# Reshaping a minibinder for a DinB-like protein

The target is a DinB-like domain-containing protein from Brevibacillus panacihumi, and the binder is an 84-residue minibinder.

Target sequence: MSKKSQIFVEQIALFHKEKGWYPPVLEVVQGLTAEQAKWKGEGQHSIWELLAHLTFWNERWLHRYRQESVENLESNEATFSVMTAEGEEEEAWRSLIERFDSVMNEWKRELNGCDDSKMDEPLPFDPSCTWWEALSCLTTHNTYHLGQMVTIRKQQGL

Starting design: SSDDVFTEEDEELLAYAEEQFAELEAEVAELKEEGKATEAVIQELLNEVFNPLFERAETKAMKELLARKRRALFGRLVGMGEDN

Modelled complex:
Amino acid sequence: MSKKSQIFVEQIALFHKEKGWYPPVLEVVQGLTAEQAKWKGEGQHSIWELLAHLTFWNERWLHRYRQESVENLESNEATFSVMTAEGEEEEAWRSLIERFDSVMNEWKRELNGCDDSKMDEPLPFDPSCTWWEALSCLTTHNTYHLGQMVTIRKQQGL
Amino acid sequence: SSDDVFTEEDEELLAYAEEQFAELEAEVAELKEEGKATEAVIQELLNEVFNPLFERAETKAMKELLARKRRALFGRLVGMGEDN
């Protein structure tokens, strides 16, 4: 495993479930009810909306990394949307956490098994960008929203 | 050395590029108001702006700068950091 891959494995682990200098996503969401996850202040997204958005982008880039096609995204706003049937919000919330956990575990498996040369290869659909540069954007974006999630949890006194 | 300094042509190209970036941002903002700023449309618009810039760039330093600006613009235009 290359040094570039090791960096991203570590960054994903610290974002996902390994406690480092800040709490990972699974710690932030631990014990939250669906109601607490949907809470949001004025002009903010909720923890639920942020987790949906993060899951979407990490999964989308995972598919791209595996050279699988992705559907056109109509808008970034749609990635924050959650649709649940009444009376099923707690199950939908837990299912989102499980989907997030699965996506992040798959990323770690991909990076641990990656060909060392892939990090320096260009994206098929954007030859100006290499995989390590794309991953740098993805993992810094992850931490940006994790900071928001931590803040929102604190705002609720949790 | 010379690789650390843009050529005069690259300096002029950058000034032109910044004008193109501003026009692109305005166009995407308008498309967002219309519900038409899909990721595919944003990628096509980025290609239309950046492909000629990459062809005109004379130095490796300018090409690398343009590549960084493309990655940054993609995220901004899609709204990756948007929180409202």

Around the start of binder helix 2, T38, E39 and A40 meet the target's N72–E74 loop, and E39 also pairs with target R60 and R64. On helix 3, R70 and R71 form salt bridges with target D126 and E133. Binder V78 and M80 lie against target W57, and the tail runs past target H141, Y144, H145 and H45.

Every structure and binding outcome here is computed, not measured. Each step alters the running best, initially the starting design.

## Step 1: T38Y, F54N, A67S

T38 hydrogen-bonds to target N72, F54 rests on target S128, and A67 grazes that serine. Modeled together, the changes appear to impair binding severely. No reliable pose emerges, so the cause is unclear.

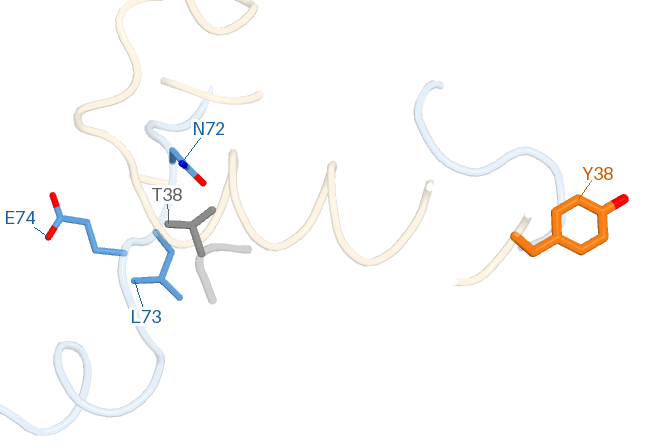
T38Y laid onto the earlier pose near target N72, L73 and E74, with the old side chain gray, the new one orange and target residues blue. Throughout, dashed lines are the polar contacts of just the one model drawn; the text goes by what most predictions agree on, which may be fewer bonds.

## Step 2: G81E, D83H, N84H

G81's backbone bonds to target Y144, D83 hydrogen-bonds to target H45 and Q148, and N84 brushes target G43 and H45. The variant is predicted to reduce affinity sharply. E81 and H83 hold no steady contact, and binder M80 loses its hold on target H141 and H145. The tail may need glycine's flexibility or aspartate's hydrogen bonds.

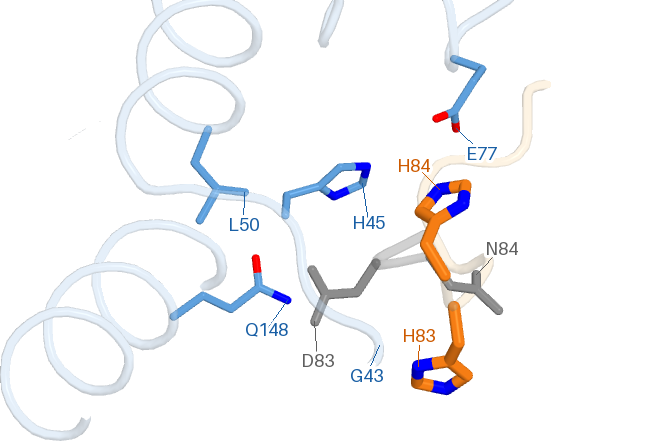
D83H and N84H near target G43, H45 and Q148.

## Step 3: E39L, A67I, M80H

E39 pairs with the two target arginines, A67 skims target S128, and M80 lies against target W57 and H141. Predicted binding is far worse than the running best's. The binder finds no dependable placement. Leucine cannot form salt bridges, which is one possible cause.

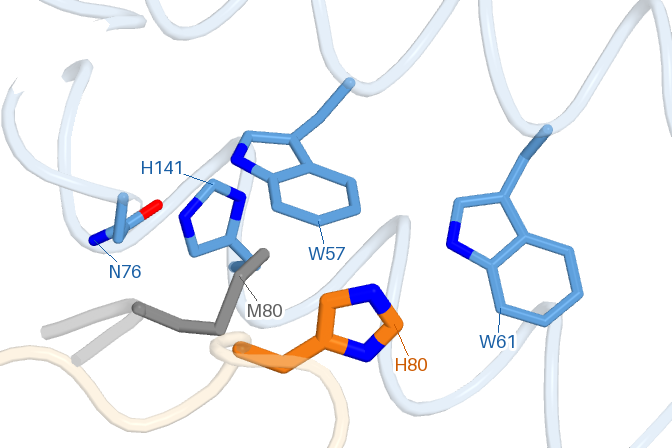
M80H near target W57, N76 and H141.

## Step 4: A37R, G81I

A37 lightly touches target E74, while G81 bonds to target Y144. With these changes, modeled binding would probably be badly compromised. The pose becomes uncertain. Branched isoleucine may restrict a backbone that needs glycine's freedom, though A37R could also contribute.

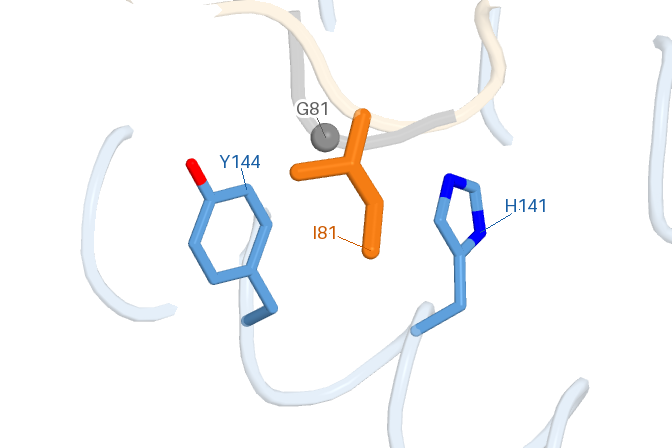
G81I near target H141 and Y144.

## Step 5: E39Q, E82R

E39 carries its two salt bridges, and E82 sits loosely by target H45, F80 and H145. The pair appears to weaken predicted binding greatly, leaving no trustworthy pose. Glutamine keeps glutamate's shape without its charge, so charge may matter at 39, but the effect of E82R cannot be separated.

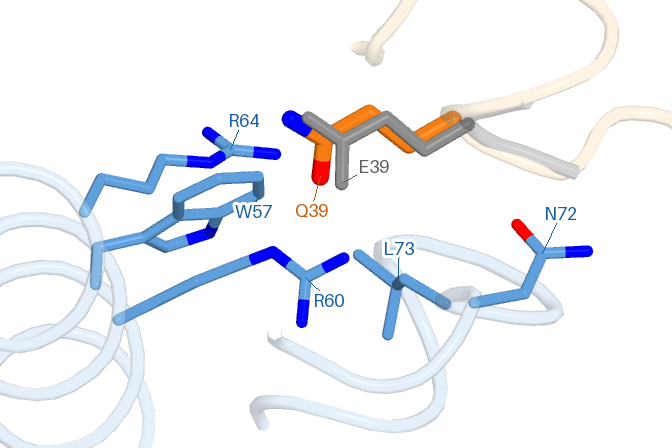
E39Q laid onto the earlier pose near target W57, R60 and R64.

## Step 6: A37F, R70K, E82I

A37 and E82 make only glancing contacts, and R70 pairs with target D126. This variant is computed to lower affinity steeply. K70 keeps the salt bridge, and I82 has no steady partner. F37 settles against target E74 and S75, while binder T38 and A40 lose their bonds to target N72, suggesting that the ring displaces its neighbors.

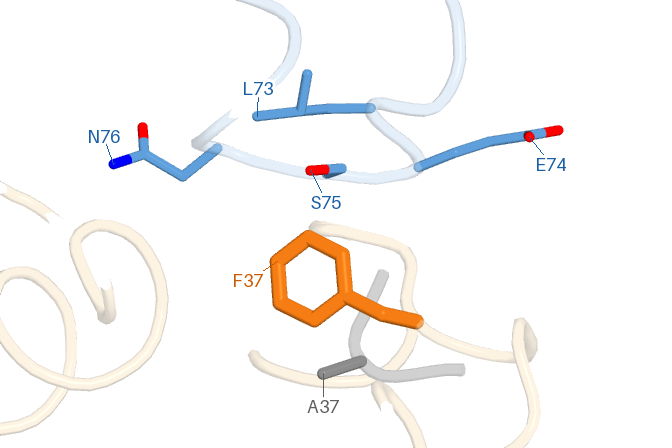
A37F near target E74 and S75.

## Step 7: M80E, E82K

M80 nestles against target W57 and H141, with E82 at the interface's edge. Modeled binding is likely much poorer than the running best's, and the complex has no settled arrangement. A charged glutamate plausibly suits those aromatic rings less well than flexible, nonpolar methionine.

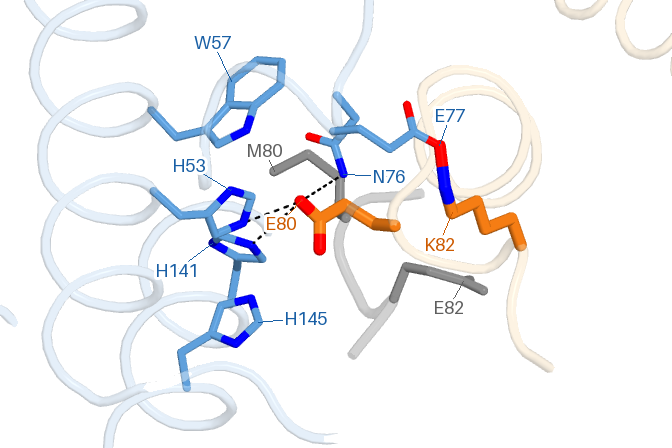
M80E and E82K near target W57, H141 and H145.

## Step 8: E39N, D83F

E39 bridges to target R60 and R64, and D83 bonds to target H45 and Q148. Making both changes is expected to compromise binding heavily. The pose shifts: N39 leaves the arginines for target L73, E74 and S75, F83 finds no steady contact, and the bonds to target N72 disappear. A few new hydrogen bonds apparently cannot offset those losses.

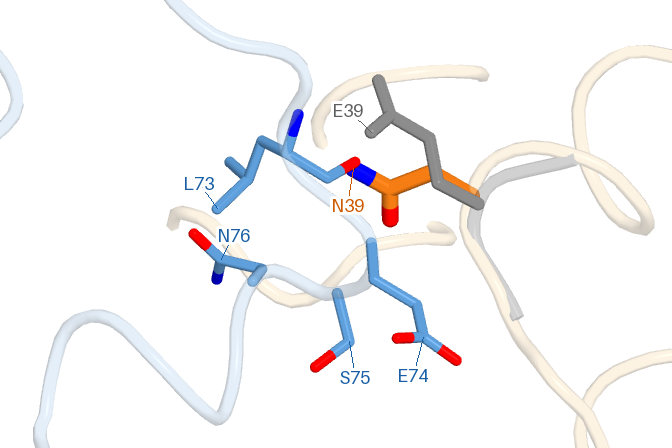
E39N near target L73, E74 and S75, with the old binder laid onto the new pose.

## Step 9: E39K, A40P, E82Q

E39 faces the target's arginines, A40's backbone bonds to target N72, and E82 is peripheral. In the model, the trio appears to damage binding severely, and no clear pose forms. Lysine could repel the arginines, and proline has no backbone NH to donate to a hydrogen bond.

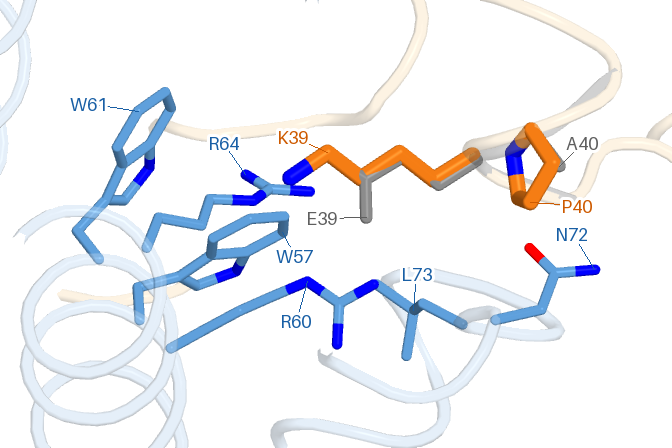
E39K and A40P laid onto the earlier pose near target R60, R64 and N72.

## Step 10: R70L, M80A

R70 pairs with target D126, and M80 contacts target W57 and H141. The prediction is a large loss of affinity, with the binder's position unresolved. Leucine removes a charge and alanine removes most of a nonpolar side chain, and either might be responsible.

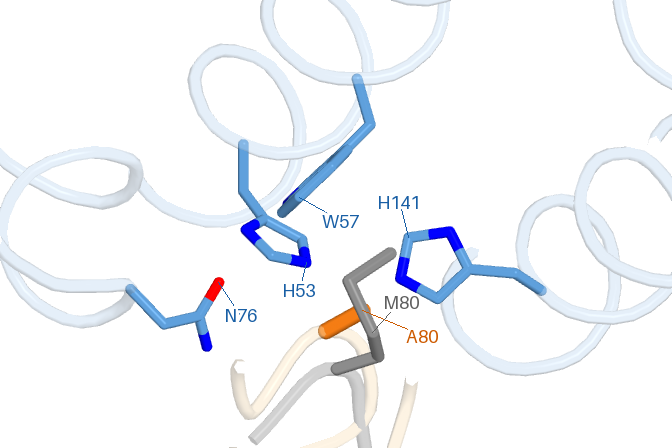
M80A near target W57 and H141.

## Step 11: V78I, N84M

V78 leans on target W57 and N76, while N84 grazes target G43 and H45. Predicted binding is better than the running best's, so both changes carry forward.

I78 keeps the same partners, and its extra carbon may fit the tryptophan more snugly. M84 has no steady contact, but binder E82 now engages target H45 and H145, while D83 releases target Q148. Neither change can be credited alone.

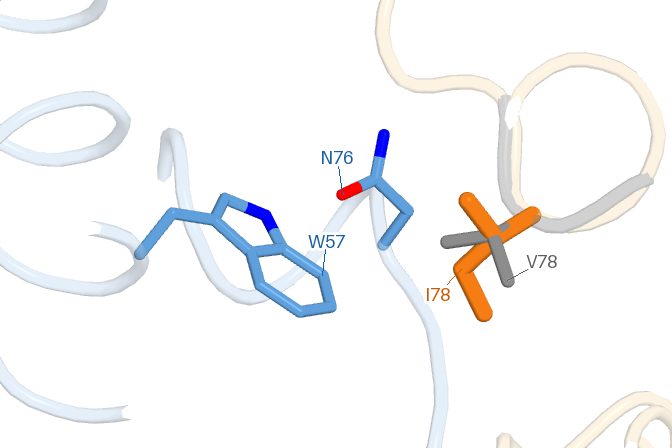
V78I near target W57 and N76.

## Step 12: E39D, R70M

E39 and R70 both form salt bridges, to target R60 and R64 and to target D126 respectively. With these changes, computed binding would probably suffer greatly. No convincing pose remains. Aspartate keeps the charge but may fall short of the arginines, and methionine cannot pair with D126.

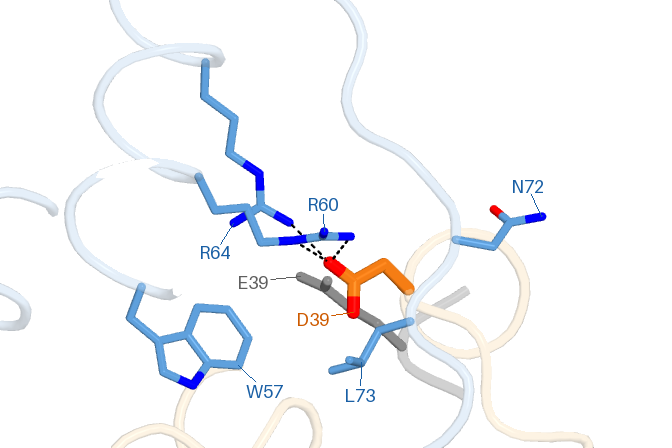
E39D near target R60 and R64.

## Step 13: R70S, E82Y

R70 pairs with target D126. E82 now hydrogen-bonds to target H45 and Q148 and rests against target F80 and H145. The modeled changes appear to impair binding strongly. S70 merely brushes target S128, Y82 has no steady contact, and M80's backbone bonds to target H141 and H145 vanish. The missing salt bridge is a plausible cause.

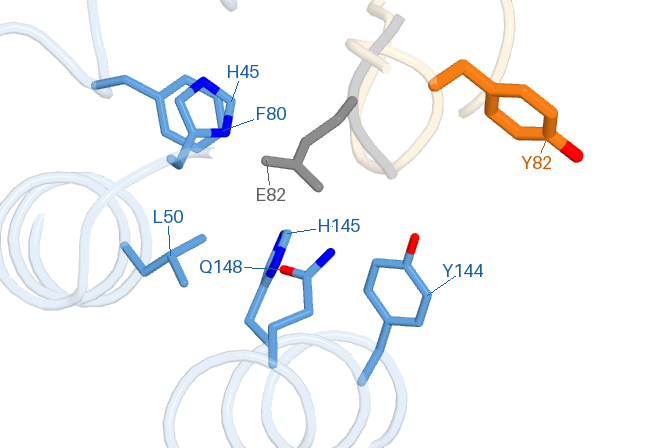
E82Y near target H45, F80, H145 and Q148.

## Step 14: I78N, E82M

I78 sits against target W57 and N76, and E82 bonds to target H45 and Q148. This variant is predicted to reduce affinity. N78 makes a backbone bond to N76 but leaves W57, and M82 only skims H45. A polar side chain probably covers the tryptophan less well.

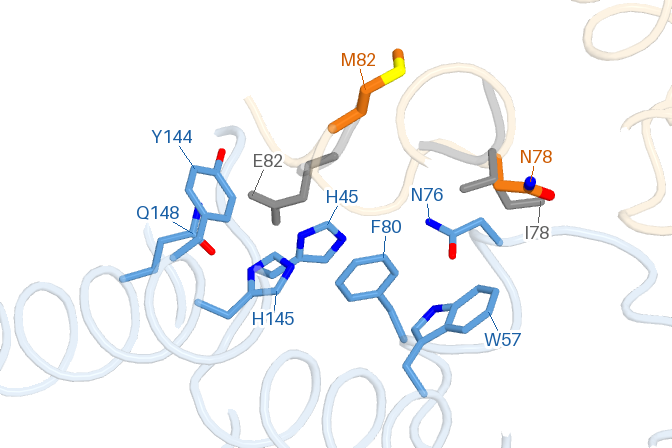
E82M and I78N near target H45, W57 and N76.

## Step 15: F6M, K63R, E82F

F6 and K63 have no steady target contact, whereas E82 engages target H45, F80, H145 and Q148. Modeled binding is likely worse than the running best's. None of the new side chains holds the target, and M80's backbone releases target H145. Losing E82's contacts may contribute.

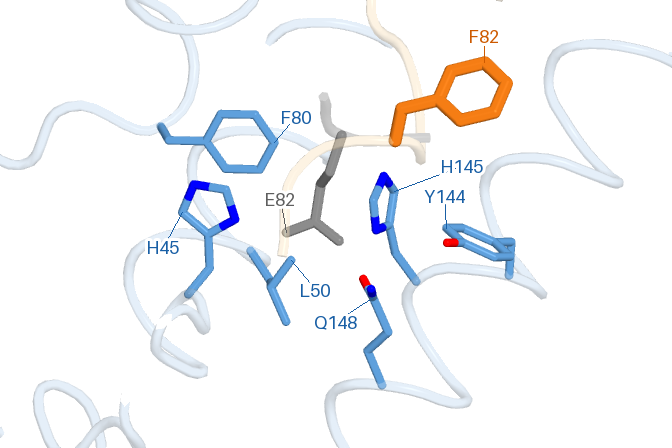
E82F near target H45, F80 and H145.

## Step 16: A40L, R70K, E82Y

A40's backbone bonds to target N72, R70 pairs with target D126, and E82 holds target H45 and its neighbors. Together, these changes would probably improve predicted binding, and all three carry forward.

L40 and K70 preserve their predecessors' bonds, while Y82 makes no steady contact. Binder F50 gains contact with target S128, D83 with target N76, and M84's backbone with target H45. Meanwhile, the backbones of G79 and M80 lose their hydrogen bonds to the target.

R70K and E82Y each appeared in a much poorer variant, so context matters. Unlike step 6, this design keeps the bonds to target N72, and unlike step 13, it keeps the D126 salt bridge. The contacts do not single out a cause for the gain.

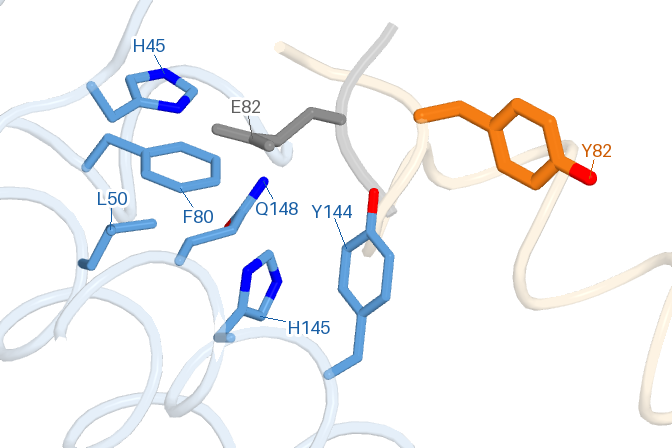
E82Y near target H45, Y144 and H145.

## Step 17: R71Q, M80R

R71 lies along target C129 and C137 and pairs with target E133, while M80 contacts target W57 and H141. The pair appears to cut predicted binding drastically, with no reliable pose. Glutamine gives up the salt bridge, and arginine brings charge to a nonpolar contact, so either could be the cause.

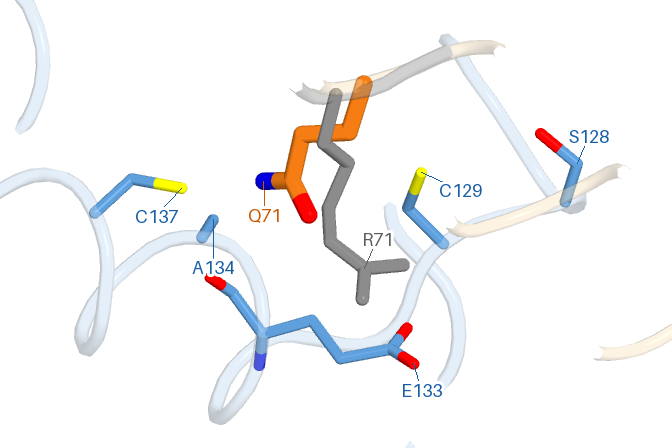
R71Q near target C129, E133 and C137.

## What this target wants

The best design comes from step 16. It carries A40L, R70K, V78I, E82Y and N84M, has a confidently modeled interface, and is predicted to bind better than the start.

Final design: SSDDVFTEEDEELLAYAEEQFAELEAEVAELKEEGKATELVIQELLNEVFNPLFERAETKAMKELLARKKRALFGRLIGMGYDM

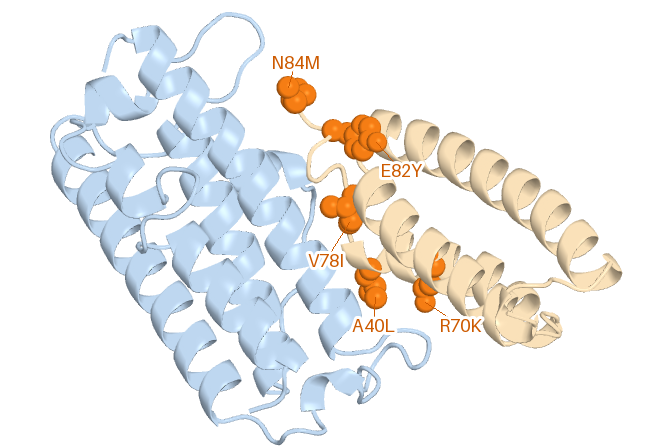
The final complex, with the target pale blue, the binder pale orange and side chains that differ from the start as orange spheres.

Since every step combines changes, preferences at single positions are inferences. The predictions favor three charged anchors on the binder: glutamate at 39 for target R60 and R64, lysine or arginine at 70 for target D126, and arginine at 71 for target E133.

They also favor nonpolar side chains against target W57, with isoleucine or valine at 78 and methionine at 80. The best design retains G81 beside target Y144, aspartate at 83, phenylalanines at 50 and 54 against target S128, and hydrogen bonds from positions 38 and 40 to target N72. Positions 82 and 84 look more adaptable, depending on the accompanying changes.

The predictions argue against removing the anchor charges, shortening E39, putting polar or tiny residues at 80, replacing G81, or adding bulk at 37.